Interviewer: How does a small protein grip a site where greasy side chains and an exposed strand edge lie among charged groups? Here the site belongs to a bacterial DUF3768 domain-containing protein.

The target sequence is: MDGNDTTTHAHMPTSRTSRIAYLNDELRCHLRGGQLAVTYGILDFHGGVYVPEILERVRAFSDFSADNDPYYERDFGAFDFLGHRINWKIDYYDLDMRYRSTDPADPAITIRLLTVMLAAEY

The starting minibinder is: MLTLTQIIDTLEEFAAGIFWFIKFRSEDQALEFFKKFNAPVLSMEKMSDVIIRIRVRDLDSPGGTDTFDFDFNKNLGSAQLIEHYR

A model of the two together, with the target as the first chain:
């Protein structure tokens, strides 16, 4: 029976999911534990003058919901900026950056990559 | 419009302490980007199969130029700054 007080909406995230989200927040919010990619479209947007503000909006992003973060990993977000959609996304690679990591919760075998892009770019 | 130097300085300041790179969909897009950001690019040279050296005019540098070495990874479509000479 769904609906007890410990499950107030979609299902509670697992401890593994909470660790992935923690590592993702460490990267996005504090620029620790991963790498940053900024796409051509972000740098070309208005001649690059908004790059600091766009990156700060990514760092300060908090608009997670069951609709846009259904797996509770906090690995994707999007916001509008000057009439255009900006996306950010965290991907998990193996140490060769060739395949997806076999365990995104384990930073010793995972390269975590934050990418900031225009939605229309991809 | 910012210059290439200003864009690089912005990214270096924001991402201090982690690796960062510029992501392109193709080598051609990367070449267009460097040409387009318009401090006049004085030269673009392949220093190796993967290292491209870019010199731009920068009147704030002692010699009036900035030089950047990028490691360009075709498989990832990325350009990572590895050296910046003023």
């Amino acid at each position: 029976m769904d609906g007890n007080d410990t499950t107030t909406h979609a299902h509670m995230p697992t401890s593994r999911t909470s660790r992935i989200a923690y590592l993702n927040d460490e990267l996005r919010c504090h620029l620790r534990g991963g790498q940053l990619a900024v796409t051509y479209g972000i740098l070309d947007f208005h001649g690059g003058v908004y790059v600091p503000e766009i990156l700060e909006r990514v760092r300060a992003f908090s608009d997670f919901s069951a609709d846009n973060d259904p797996y509770y990993e906090r690995d994707f977000g999007a916001f509008d900026f000057l009439g255009h959609r900006i996306n950010w996304k965290i991907d998990y690679y193996d140490l060769d950056m060739r395949y997806r990591s076999t365990d995104p919760a384990d930073p010793a075998i995972t390269i975590r990559l934050l990418t900031v892009m225009l939605a229309a770019e991809y | 419009m910012l210059t290439l130097t200003q864009i690089i300085d912005t990214l270096e300041e924001f991402a201090a302490g982690i690796f960062w790179f510029i992501k392109f969909r193709s080598e051609d897009q990367a070449l267009e980007f460097f040409k387009k950001f318009n401090a006049p690019v004085l030269s673009m040279e392949k220093m190796s199969d993967v290292i491209i050296r870019i010199r731009v005019r920068d009147l704030d540098s002692p010699g009036g130029t900035d030089t950047f070495d990028f490691d360009f990874n075709k498989n990832l479509g990325s350009a990572q700054l590895i050296e910046h000479y003023r």

Designer: The binder pairs a strand with the target's backbone at L36, V38 and Y40, while its helices cover nearby side chains. Every structure and binding effect here is computed, not measured. Each design is compared with the template, meaning the best design so far.

Interviewer: Compare the design carrying F19L and F24H with the starting template: which binds more tightly?

Designer: The template, by a wide predicted margin. There, F19 touches target Q35 and bonds to the L36 backbone, while F24 rests on target Y40. The new design cannot be placed reliably, so contacts cannot show which replacement is responsible.

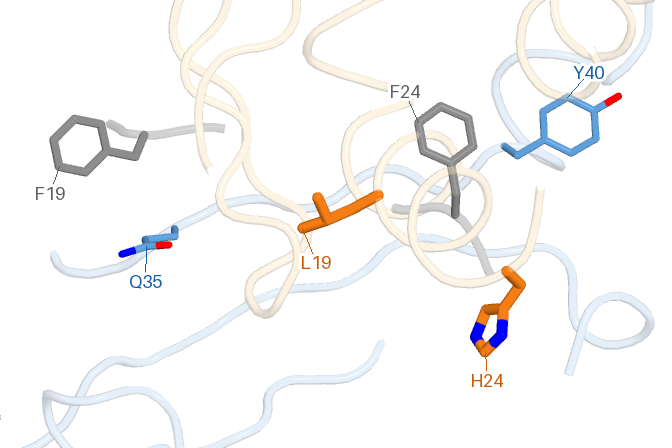
F19L and F24H laid onto the template's pose near target Q35 and Y40, with old side chains gray, new ones orange and target residues blue. In every panel, a dashed line is a polar contact in that particular model; the text follows the consensus of the predictions, so the two can differ.

Interviewer: L11I with F19I: keep or toss, binding-wise?

Designer: Either; predicted binding is unaffected, so the template stays. In the first helix, I11 retains target V38 but loses L43. Loop residue I19 makes the same contacts as phenylalanine, suggesting the ring is dispensable.

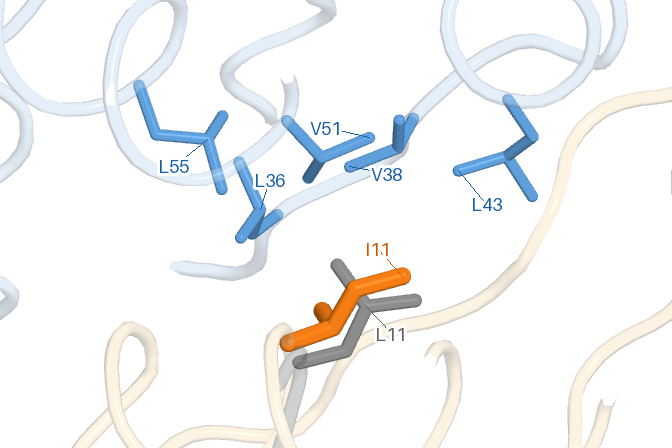
L11I beside target V38 and L43.

Interviewer: Could F14E with S78L weaken the interaction?

Designer: Unlikely; it is predicted to strengthen it greatly. In the first helix, F14 lies against target L31, L36, L55 and R59. Glutamate instead touches P52 and L55 and forms a salt bridge with R59. On a binder strand, S78 has no stable contact, whereas leucine reaches target L113. Charge pairing and added nonpolar contact may both help. This design becomes the template.

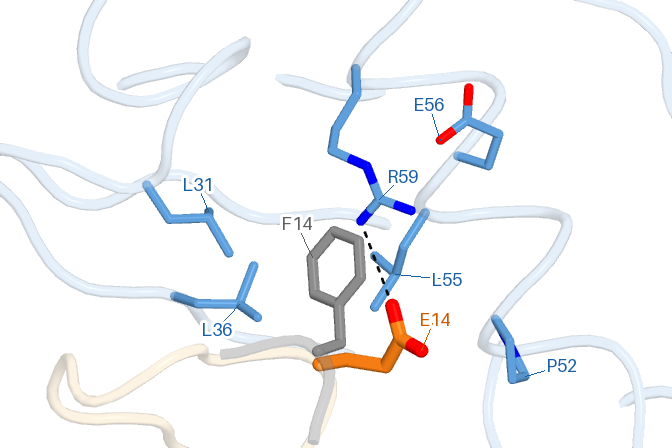
F14E among target L31, P52, L55 and R59.

Interviewer: Can you tell me whether I18T with V50E damages the interface?

Designer: No damage; predicted binding benefits greatly. Both sit in binder loops. I18 leans on target L31 and Q35, while threonine keeps Q35 and hydrogen bonds to the L31 backbone. V50 has no lasting partner, but glutamate pairs with target R98. Elsewhere, binder E32 gains a hydrogen bond to target Y40. Satisfying these polar groups may explain the gain, and both replacements enter the template.

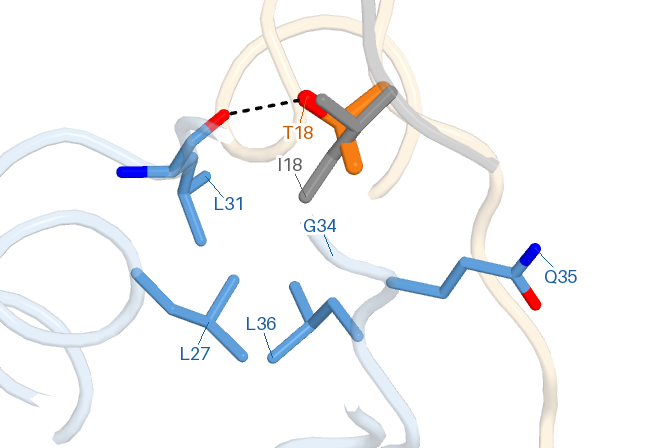
I18T near target L31 and Q35.

Interviewer: Which binds more tightly, this template or the design with F19I and Q29N?

Designer: Neither; they are predicted to be equivalent. I19 preserves the contacts with target Q35 and L36, and the shorter N29, in the second helix, still meets target Y40. Binder E32 loses its hydrogen bond without evident cost.

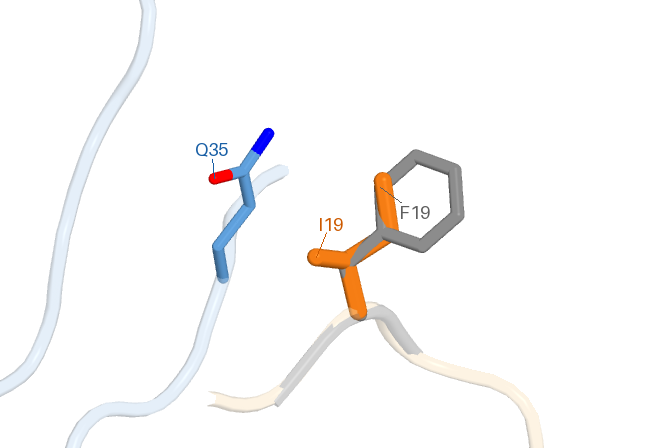
F19I beside target Q35.

Interviewer: Keep or toss F19P with F37R?

Designer: Toss; computed binding worsens sharply. F37, in the second helix, only grazes the target, whereas arginine bonds to the target backbone at L43 and G47 and pairs with D44. P19 retains that position's contacts. However, binder E32, K36 and E50 each lose an interaction. Proline may strain the loop, or arginine may shift the helix; the contacts alone don't settle it.

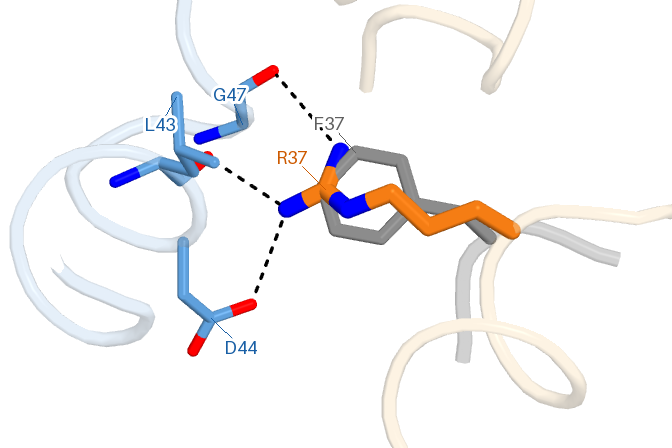
F37R near target L43, D44 and G47.

Interviewer: Could R25G with L76F loosen binding?

Designer: Unlikely; it is expected to stay similar. Glycine gives up R25's hydrogen bond to the target's E121 backbone and its contact with Y122. In another loop, F76 covers target Y93 and M97 as leucine does, so either hydrophobic shape seems to fit.

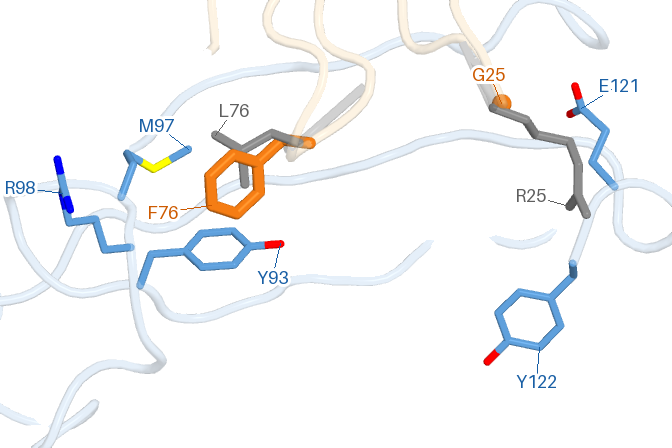
L76F and R25G with target Y93, M97, E121 and Y122.

Interviewer: Would you say F19R with F21R harms the interface?

Designer: No, modelled binding holds. On the pairing strand, R21 loses the ring's contact with target L113 but hydrogen bonds to Q35 and still touches A37. Both arginines preserve the backbone bonds, which may matter more here than the side chains.

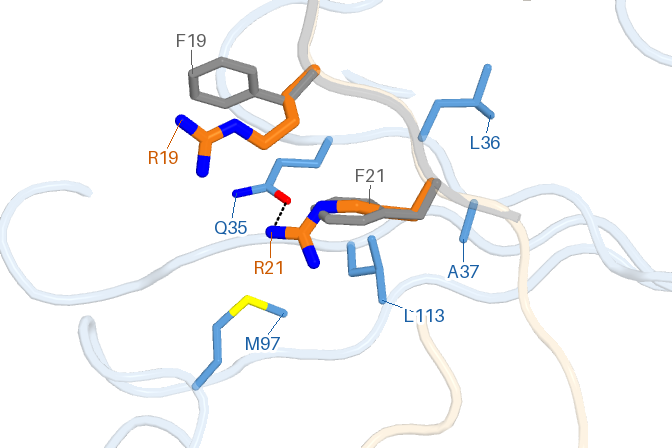
F21R and F19R near target Q35, L36, A37 and L113.

Interviewer: Set E32D with F37L against the template: which is tighter?

Designer: Neither, by prediction. The shorter D32 no longer reaches target Y40, and L37 loses phenylalanine's glancing contact with target L43, D44 and G47. Both helix positions appear peripheral.

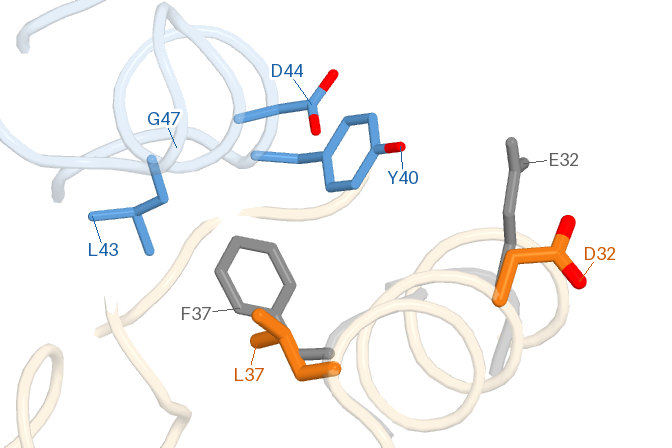
F37L and E32D with target Y40, L43, D44 and G47.

Interviewer: I22L with K36H: keep or toss?

Designer: Either; computed binding is about the same. Strand residue 22 still meets target L43, although binder I7 and L11 lose touch with it. In the second helix, H36 trades lysine's salt bridge with target D44 for a hydrogen bond, perhaps an adequate substitute.

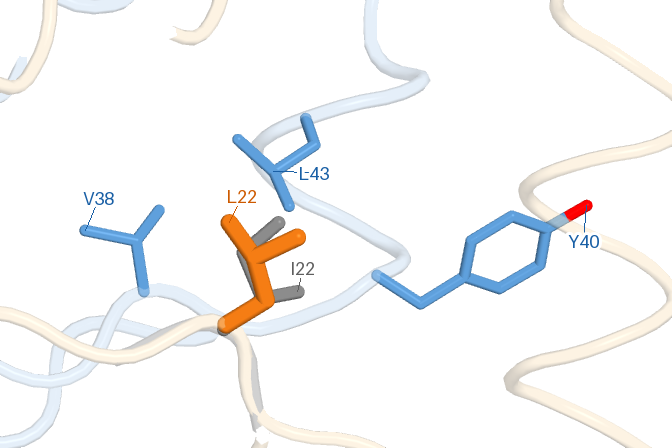
I22L beside target V38, Y40 and L43.

Interviewer: Might Q29V with E50D weaken the interaction?

Designer: Probably not; the prediction stays level. V29 still rests against target Y40, but D50 loses the salt bridge to target R98. That suggests the bridge is not essential, even though it arrives with a large gain.

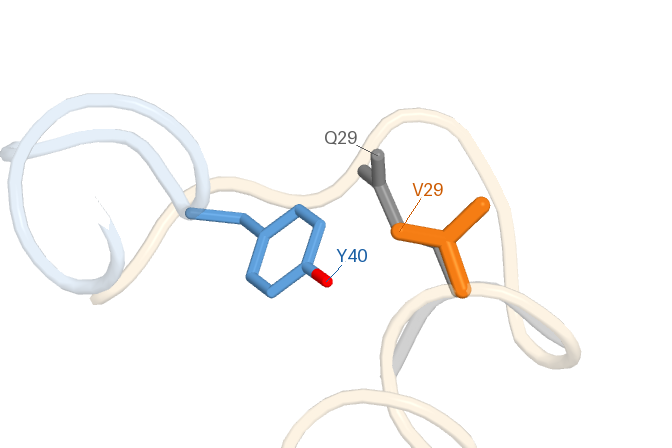
Q29V beside target Y40.

Interviewer: Does F33V with L78P damage the interface?

Designer: Yes, predicted binding suffers badly. In the second helix, F33 spans target Y40 and L43, while the smaller valine reaches only Y40. P78 loses target L113, and proline, lacking a backbone amide hydrogen, may also disturb its strand. Either replacement could account for the drop.

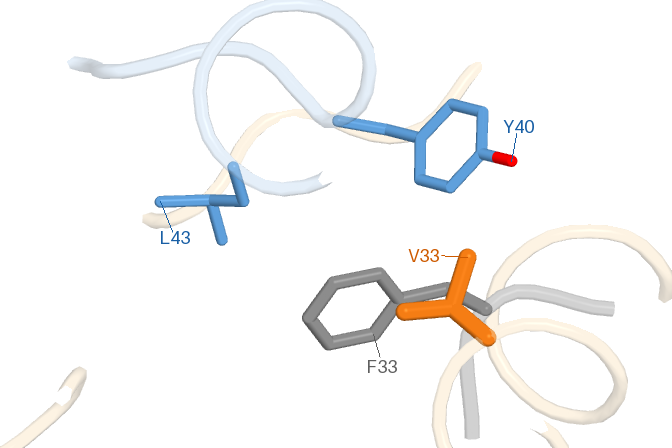
F33V near target Y40 and L43.

Interviewer: Which holds the target better, I7S with F37L or the template?

Designer: They look equivalent in the predictions. I7, in the first helix, sits against target L43, which serine only brushes, and L37 again has no stable partner. Other binder residues around target L43 may cover it well enough.

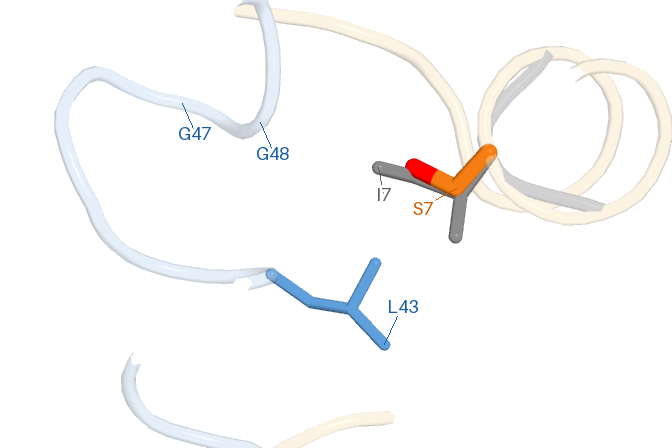
I7S near target L43, G47 and G48.

Interviewer: And F21H with Q29E, keep or toss?

Designer: Either; modelled binding is essentially unchanged. H21 keeps the backbone pairing and target A37, loses L113 and hydrogen bonds to Q35. E29 stays on target Y40, and the like charge of nearby target E121 seems tolerated.

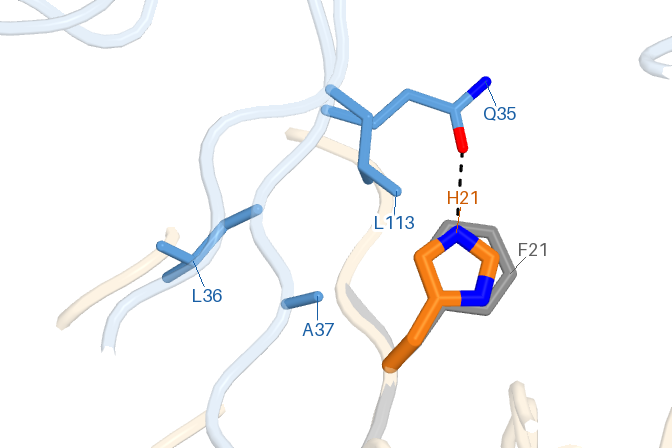
F21H among target Q35, L36, A37 and L113.

Interviewer: Could combining F19I and F21H weaken binding?

Designer: Unlikely; it is predicted to remain similar. With both phenylalanines gone, the backbone bonds to target L36 and V38 persist, and histidine again exchanges L113 contact for a bond to Q35. This fits a segment held mainly through its backbone.

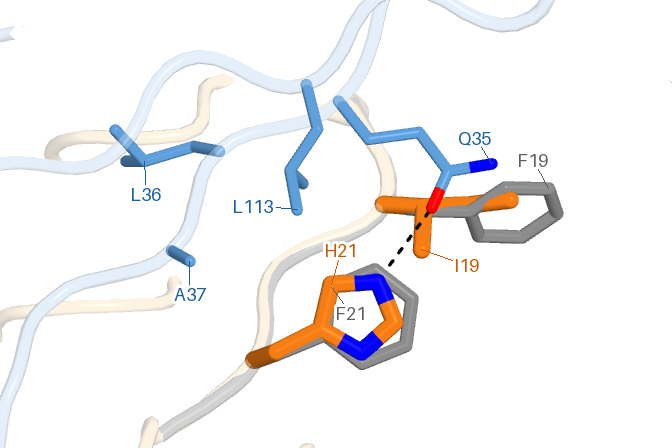
F21H and F19I with target Q35, L36, A37 and L113.

Interviewer: Can you say whether T10I with Q29H hurts the interface?

Designer: Binding is expected to hold. In the first helix, I10 touches target V51 and P52 just as threonine does, so the hydroxyl seems unnecessary. H29 takes over glutamine's contact with target Y40.

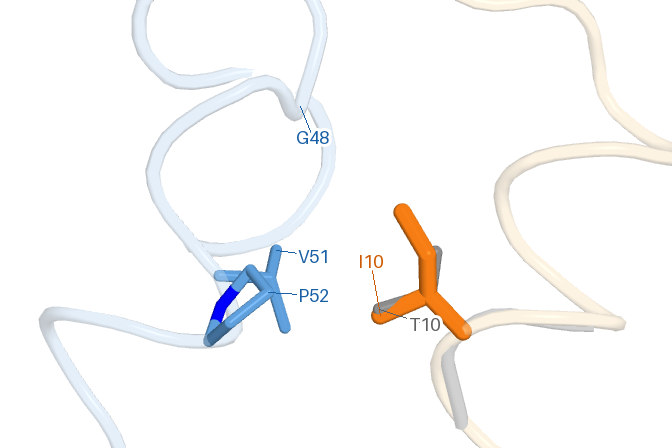
T10I beside target G48, V51 and P52.

Interviewer: Compare R25G plus Q29E with the template: which binds more tightly?

Designer: Neither, as computed. Glycine again drops the contacts with target E121 and Y122, while E29 remains against target Y40, close to the negative E121. This edge of the site appears forgiving.

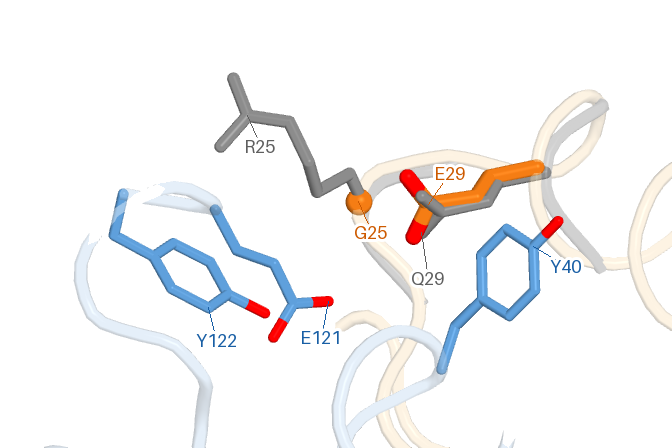
Q29E and R25G near target Y40, E121 and Y122.

Interviewer: Which design ranks best overall?

Designer: The template carrying F14E, I18T, V50E and S78L. It is predicted to bind far better than the start, with a confidently modelled interface.

Its sequence is: MLTLTQIIDTLEEEAAGTFWFIKFRSEDQALEFFKKFNAPVLSMEKMSDEIIRIRVRDLDSPGGTDTFDFDFNKNLGLAQLIEHYR

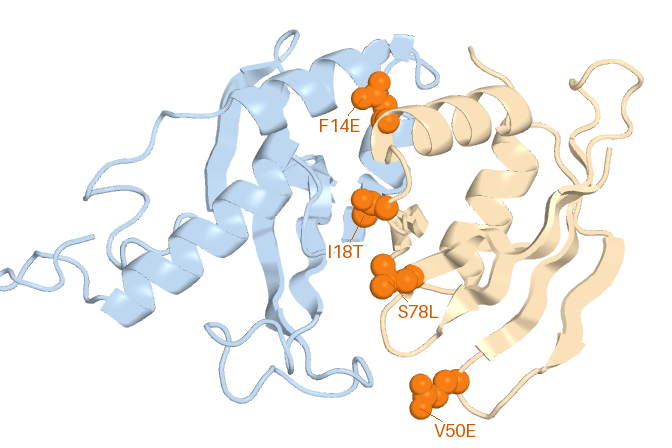
The whole final complex, with the target pale blue, the binder pale orange and the side chains from F14E, I18T, V50E and S78L as orange spheres.

Interviewer: What does this target want from a binder?

Designer: The predictions favor backbone pairing from binder positions 19, 21 and 23 to target L36, V38 and Y40, with considerable side-chain freedom at 19 and 21. They favor glutamate at 14 facing target R59 together with leucine at 78 against target L113, and threonine at 18 bonding to target L31 together with an acidic residue at 50. Those gains come in pairs, so no single replacement earns the credit.

The modelled interface also favors keeping the binder's F24 and F33 rings over the target's Y40 and L43 patch, while binder positions such as 25 and 29 tolerate change. The combinations to avoid are F19L with F24H, F19P with F37R, and F33V with L78P. Each removes a phenylalanine from that patch, puts proline in or beside a strand, or does both.